Designing a minibinder against cytochrome c

The binder covers a patch of Geoanaerobacter pelophilus cytochrome c where helices and loops present aromatic and aliphatic side chains alongside charged ones. All structures here are predicted, and each effect on binding is a model's judgment of the interface, not a measurement.

Target sequence: MLNNATIGTAADTVSIERGKVLFESTKLGKSGKSCATCHPGGKKLEWAGTFDDEKLEEITNRCIQKALQGQPLKEGSDDLKSLTMYLKTFAGPN

Starting binder, 88 residues: SPEMDMKRYIREGRALVKAVEAYVARPNLRAGDIRENIRKVKKRMNPLAYLVMVKAKQIPEELIDEALEVLRELNRLLSILKEKLAQA

Folding the sequences together gives this model.
Amino acid sequence: MLNNATIGTAADTVSIERGKVLFESTKLGKSGKSCATCHPGGKKLEWAGTFDDEKLEEITNRCIQKALQGQPLKEGSDDLKSLTMYLKTFAGPN
Amino acid sequence: SPEMDMKRYIREGRALVKAVEAYVARPNLRAGDIRENIRKVKKRMNPLAYLVMVKAKQIPEELIDEALEVLRELNRLLSILKEKLAQA
């Protein structure tokens, strides 16, 4: 404890990198799959930007529950915001 | 079924493409009408995008390709409508 003062605060930051970690994680559900398993390279996510942020978060959680057999990420959480931010990197402008 | 929904949404999306193409070719477009057309285009893009993103495994790949084509056309028209709105 003494020599390794808590330094990192990155976990409190919404970021694309945090979203990428979640996108590739097999730990979001019980299926052994990740978002990247079904969407390698962002395939089928090209139009994620058509939704406002609230709707995209809802869709994302539905996919976590149904495809990954996981629990939804908390509404408004940094994890959910980071994941949807990363999803939008595969999308075009809207 | 997702496949039947996709067929319907493709048909409706193509009809909207034709209607909006005709609309943007008209002179003297009013801002209120332009905003309504933007709303209609976004409303039709959402179900297509949803099925492509969420239900693709239940939909033949050729219908996915058709839906992507319709989405590209609707997005192009959306950009034109936004440009027209800025000029109105």
């Amino acid at each position: 404890m003494l020599n390794n003062a808590t330094i990192g605060t990155a976990a409190d930051t919404v970021s694309i990198e945090r979203g990428k970690v979640l996108f590739e994680s097999t730990k979001l559900g019980k299926s052994g799959k990740s978002c990247a398993t079904c969407h390698p390279g962002g395939k089928k996510l090209e139009w994620a930007g058509t939704f406002d942020d609230e709707k995209l978060e809802e869709i994302t959680n539905r996919c976590i529950q149904k495809a990954l057999q996981g629990q939804p990420l908390k509404e408004g959480s940094d994890d959910l915001k980071s994941l949807t931010m990363y999803l939008k990197t595969f999308a075009g402008p809207n | 079924s997702p496949e039947m929904d996709m067929k319907r949404y493709i048909r409706e999306g193509r009809a909207l493409v034709k209607a909006v193409e005709a609309y943007v070719a008209r002179p003297n477009l009013r801002a209120g009408d332009i905003r309504e057309n933007i709303r209609k285009v976004k409303k039709r893009m959402n179900p297509l995008a949803y099925l492509v993103m969420v239900k693709a495994k239940q939909i033949p790949e050729e219908l996915i390709d058709e839906a992507l084509e319709v989405l590209r056309e609707l997005n192009r028209l959306l950009s034109i409508l936004k440009e027209k709105l800025a000029q109105a």

On binder helix 2, N46, A49 and M53 gather around target F51, while Y50 lies against target I59 and hydrogen-bonds to target R62. On helix 3, L71, R72 and N75 meet target W47. Each variant is made from the running best, initially the starting design, and all changes are to the binder.

Variant 1 combines N46G, V54I and K82S. N46 rests on target F51, V54 grazes target I59 and C63, and K82 has no stable partner. By the model, this variant is far less likely to bind. No reliable pose emerges. Glycine may cost both the F51 contact and helix stability, though its effect is not isolated.

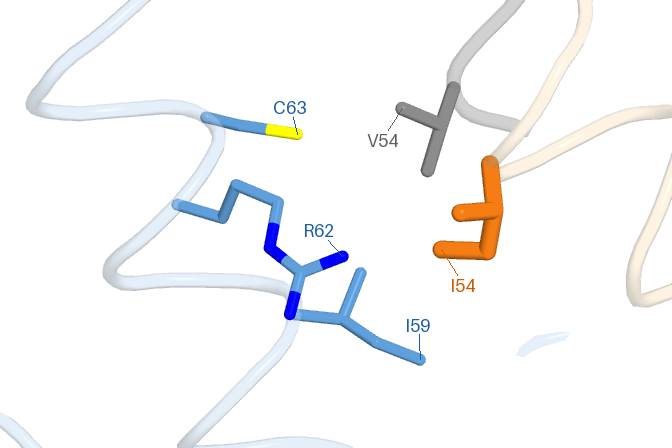
V54I near target I59, R62 and C63, with the old side chain gray, the new one orange and target residues blue. Each close-up shows one of several predicted models, with close polar atoms joined by dashes; a bond that most other predictions lack is treated as absent in the text.

Variant 2 makes E61L and I64V on helix 3. E61 forms a salt bridge with target K44, which I64 brushes. The model finds the variant less likely to bind. Neither new residue holds the target, and binder A56 also leaves K44, although binder Y50 gains target F51. The loosened hold around K44 is a plausible cause.

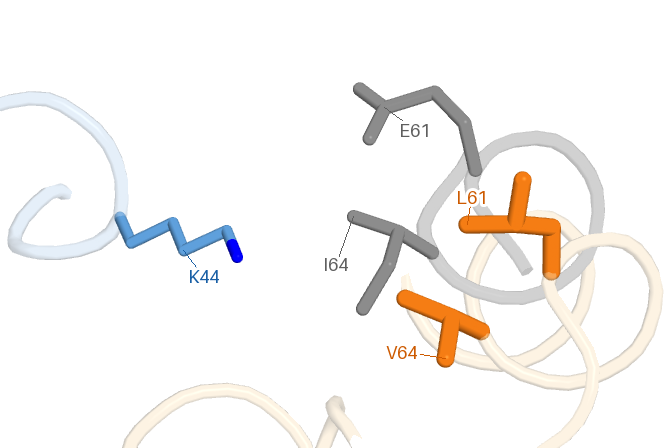
E61L and I64V beside target K44.

Variant 3 is M45K, replacing a helix 2 methionine that lies against target W47. Binding is less likely, by the model. The lysine hydrogen-bonds to target N94, but the binder shifts, trading contacts with target L45, F51 and I59 for others with K44, E46 and W47. In this setting, the lost hydrophobic packing seems to outweigh the gains.

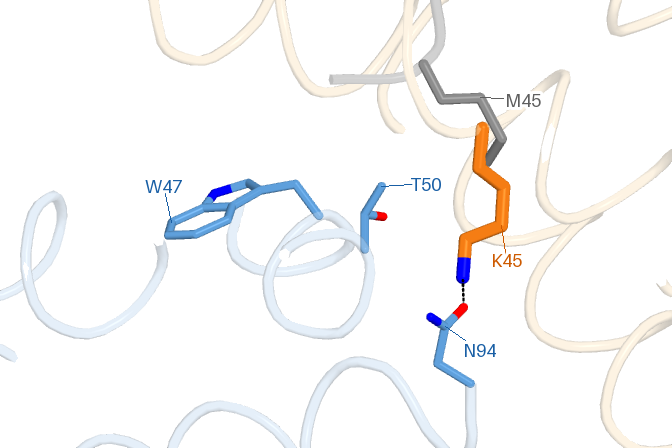
M45K with target W47, T50 and N94.

Variant 4 brings N46Q, A49R and E61R. N46 touches target F51, A49 sits against target T50 and F51, and E61 pairs with target K44. The model rates it far less likely to bind and cannot place it with confidence. Arginine may be too large for the alanine's space, and at 61 it would face a like charge.

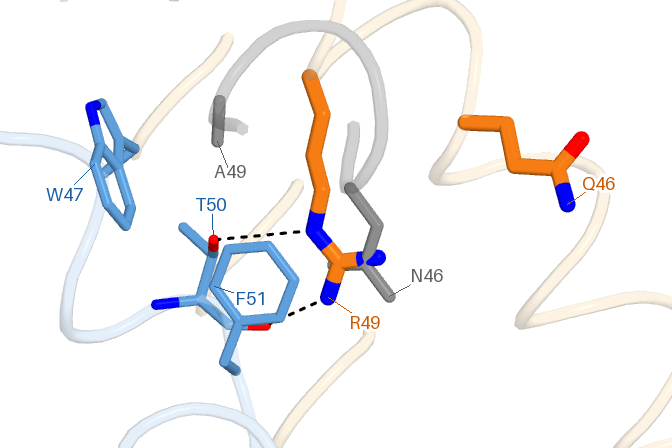
A49R and N46Q near target W47, T50 and F51.

Variant 5 pairs L68E with E73D on helix 3. L68 lightly touches target W47, and E73 has no regular contact. This design is more likely to bind, by the model, and becomes the running best. E68 still only grazes W47, while binder E61 loses its salt bridge and binder N75 its packing on W47. An acid near target K44 may help, but the contacts do not explain the gain.

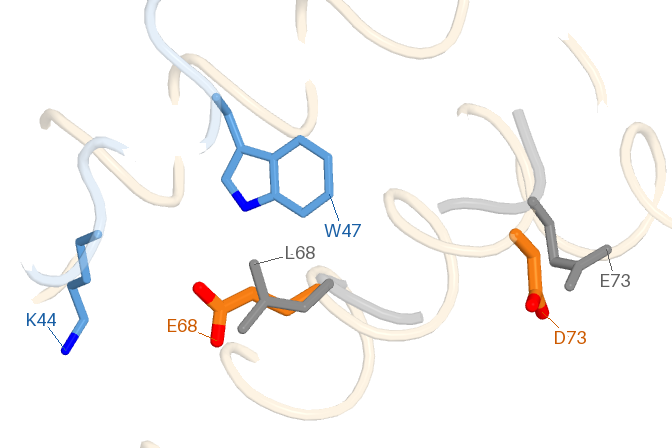
L68E and E73D, shown with target K44 and W47.

Variant 6, L71W, enlarges a helix 3 leucine that rests on target W47. The model judges binding far less likely. The new tryptophan keeps that contact and hydrogen-bonds to target T50. Binder A49, V52 and E68 close in on W47 as binder R72 loses it. The bulky ring may distort the fit, so added contacts need not mean a better design.

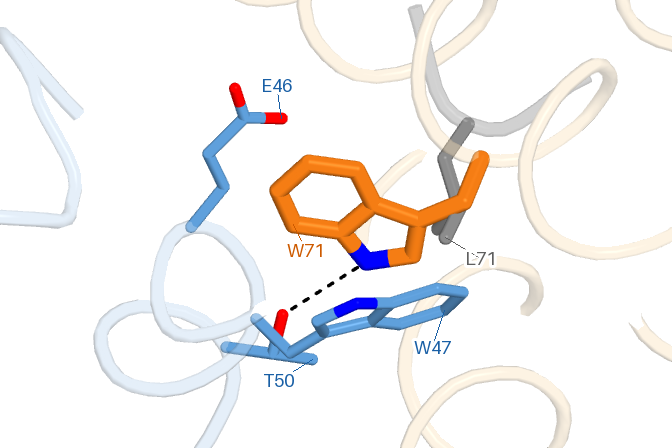
L71W among target E46, W47 and T50.

Variant 7 is N75I. In the running best, N75 hydrogen-bonds to the backbone of target P93. The result is less likely to bind, by the model. I75 and binder V52 settle on target W47, binder E68 hydrogen-bonds to it, and binder E61 regains its salt bridge. Isoleucine's side chain cannot hydrogen-bond to P93, a loss that may outweigh these additions.

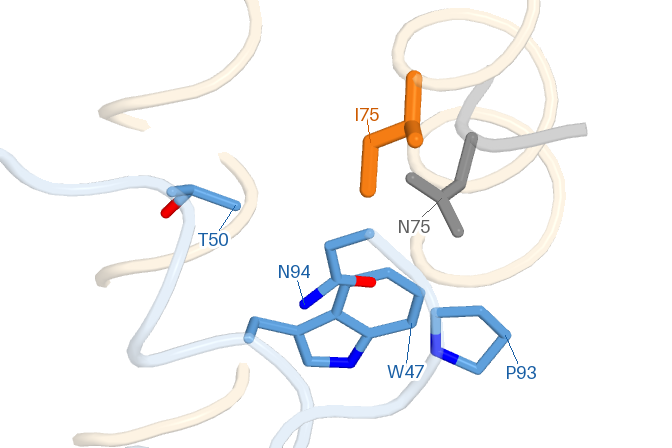
N75I with target W47, T50, P93 and N94.

Variant 8 puts M53E and V54E on helix 2. M53 lies against target A48 and F51, and V54 skims target I59. By the model it is far less likely to bind, with no dependable pose. Burying two carboxylates against nonpolar side chains probably strips them of water without compensation.

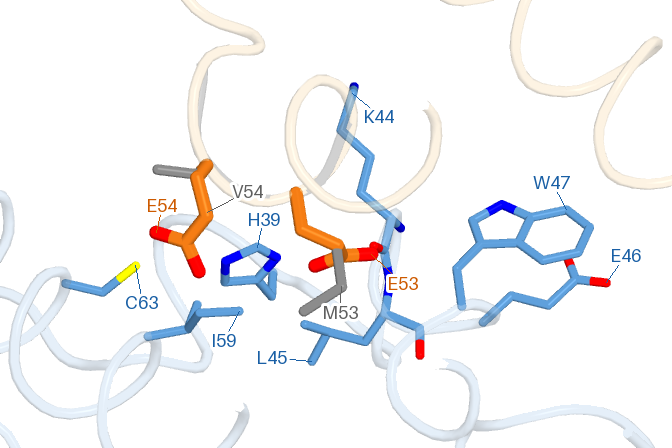
M53E and V54E laid onto the earlier design's pose, near target L45, E46, W47 and I59.

Variant 9 carries A49S, I64L and L71Y. A49 contacts target T50 and F51, I64 brushes target K44, and L71 meets target W47. Binding becomes far less likely in the model, which finds no convincing placement. The tyrosine may crowd W47, as suspected for L71W, but the other changes could contribute.

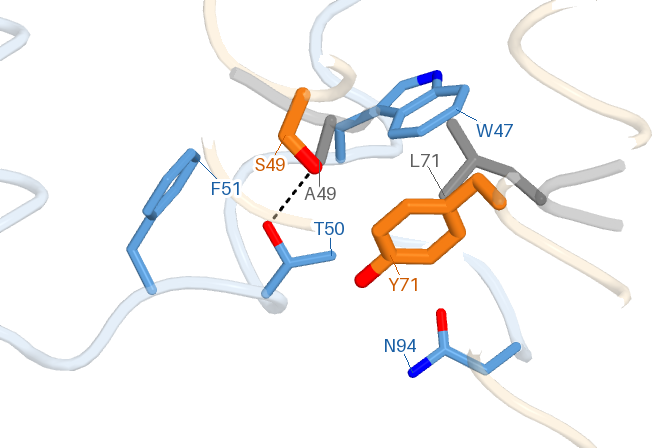
A49S and L71Y near target W47, T50 and F51.

Variant 10 makes A49F and K82R. A49 sits against target T50 and F51, and K82 now hydrogen-bonds to the backbone of target N94. The model considers the variant far less likely to bind, and its pose is uncertain. Together with A49R, this suggests little room at 49, although neither change is tested alone.

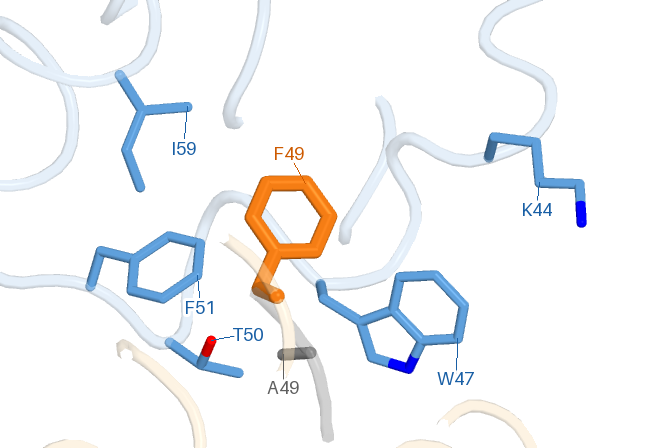
A49F with target W47, T50 and F51.

Variant 11 applies M45K to the design carrying L68E and E73D, where M45 only grazes target T50. This time the variant is more likely to bind, by the model, and becomes the running best. K45 lies against T50, binder V52 and E68 engage target W47, and binder E61 pairs with target K44. Unlike in variant 3, the methionine has little packing to give up, which may explain the reversal.

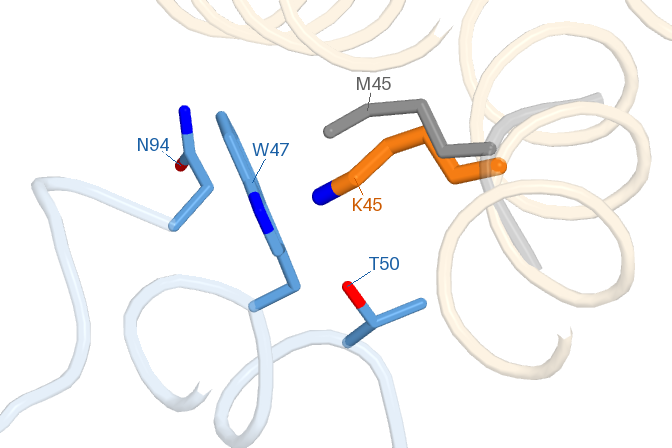
M45K beside target W47, T50 and N94.

Variant 12 changes helix 3 with L71F, N75Y and S79T. L71 rests on target W47, N75 now just brushes target W47 and N94, and S79 has no consistent partner. The model makes it far less likely to bind and gives no trustworthy pose. Added aromatic bulk beside W47 is again a likely cause.

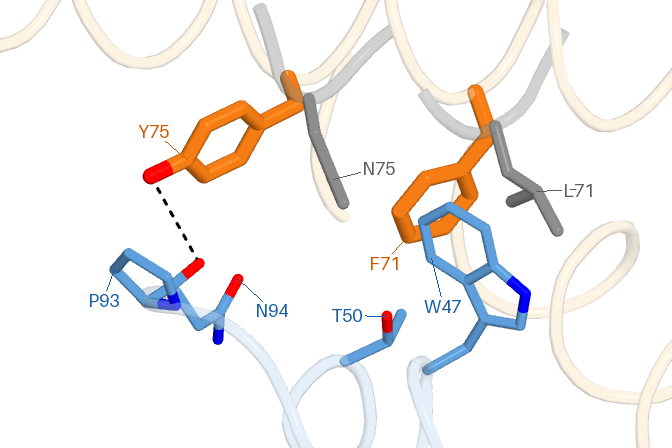
N75Y and L71F near target W47, T50, P93 and N94.

Variant 13, E62K, reverses a helix 3 charge that makes no lasting target contact. It is less likely to bind, by the model. The lysine makes none either, so contacts offer no explanation.

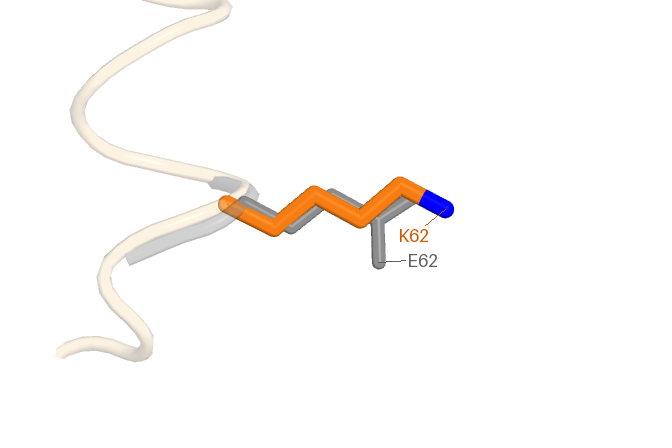
E62K, with no target residue close enough to draw.

Variant 14 combines K43E, N46K and L51G on helix 2. N46 lightly touches target T50 and F51, while the other two have no steady partners. The model finds it more likely to bind, and all three changes enter the running best. K46 now lies against T50 and F51, E43 and G51 stay unengaged, and binder A56 loses target K44. Lysine's long aliphatic stem may cover this patch better, though the credit cannot be separated.

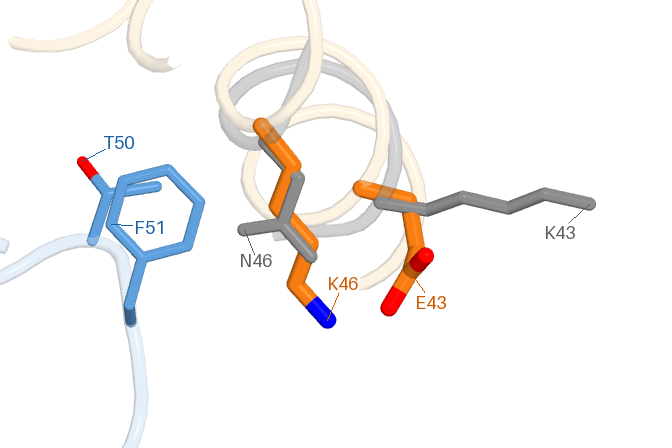
N46K and K43E, shown with target T50 and F51.

Variant 15 makes V54W and E68K. V54 grazes target I59, and E68 now forms a salt bridge with target K44 while lying near the like-charged target E46. Binding is far less likely, by the model, and no clear pose remains. Repulsion from K44, tryptophan's bulk, or both may be responsible.

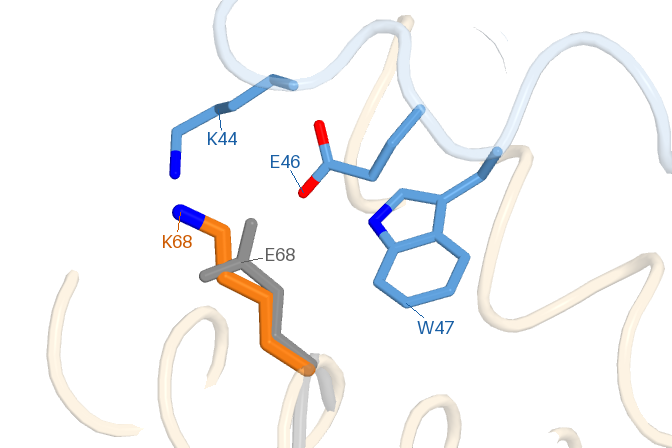
E68K laid onto the earlier design's pose, with target K44, E46 and W47.

Variant 16 combines M53N, I64L and L71I. M53 contacts target W47 and A48, I64 skims target K44, and L71 rests on W47. The model rates it far less likely to bind and cannot settle its position. Short, polar asparagine probably gives up methionine's hydrophobic packing, and beta-branched isoleucine may fit W47 less well.

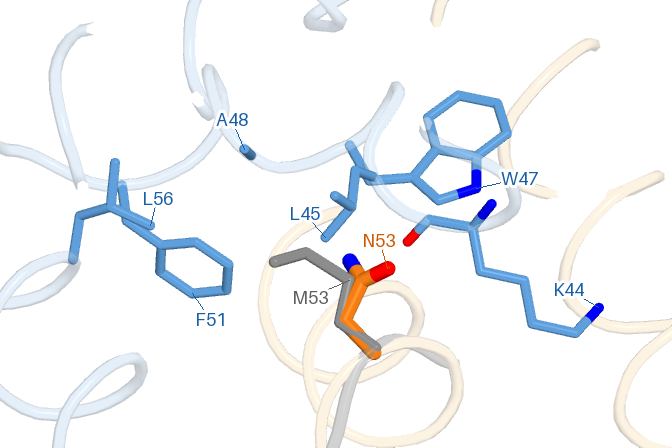
M53N laid onto the earlier design's pose, near target W47, A48 and F51.

The overall best is variant 14, carrying K43E, M45K, N46K, L51G, L68E and E73D. By the model it is far more likely to bind than the starting design, and its interface is predicted with confidence.

Final sequence: SPEMDMKRYIREGRALVKAVEAYVARPNLRAGDIRENIRKVKERKKPLAYGVMVKAKQIPEELIDEAEEVLRDLNRLLSILKEKLAQA

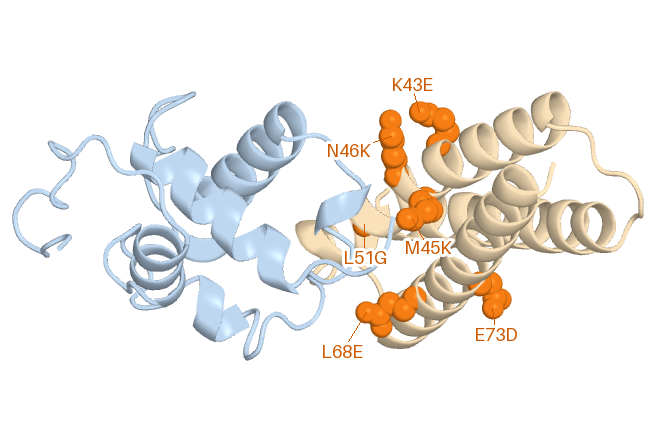
The final complex, with the target pale blue, the binder pale orange and side chains that differ from the start as orange spheres.

The predictions favor a binder that surrounds target W47 with V52, M53, L71 and R72, and covers target T50 and F51 with a small A49 and a long K46. Binder K45 adds packing on T50 and a hydrogen bond to target N94, but helps only in the design already carrying L68E and E73D. Binder Y50, never varied, contacts target I59 and R62, and an acid at binder 68 pairs with target K44.

The predictions disfavor aromatic bulk at binder 71, isoleucine at 75 and lysine at 62. Less certainly, because the changes come in groups, they also argue against enlarging A49, making M53 polar, or placing positive charge opposite target K44.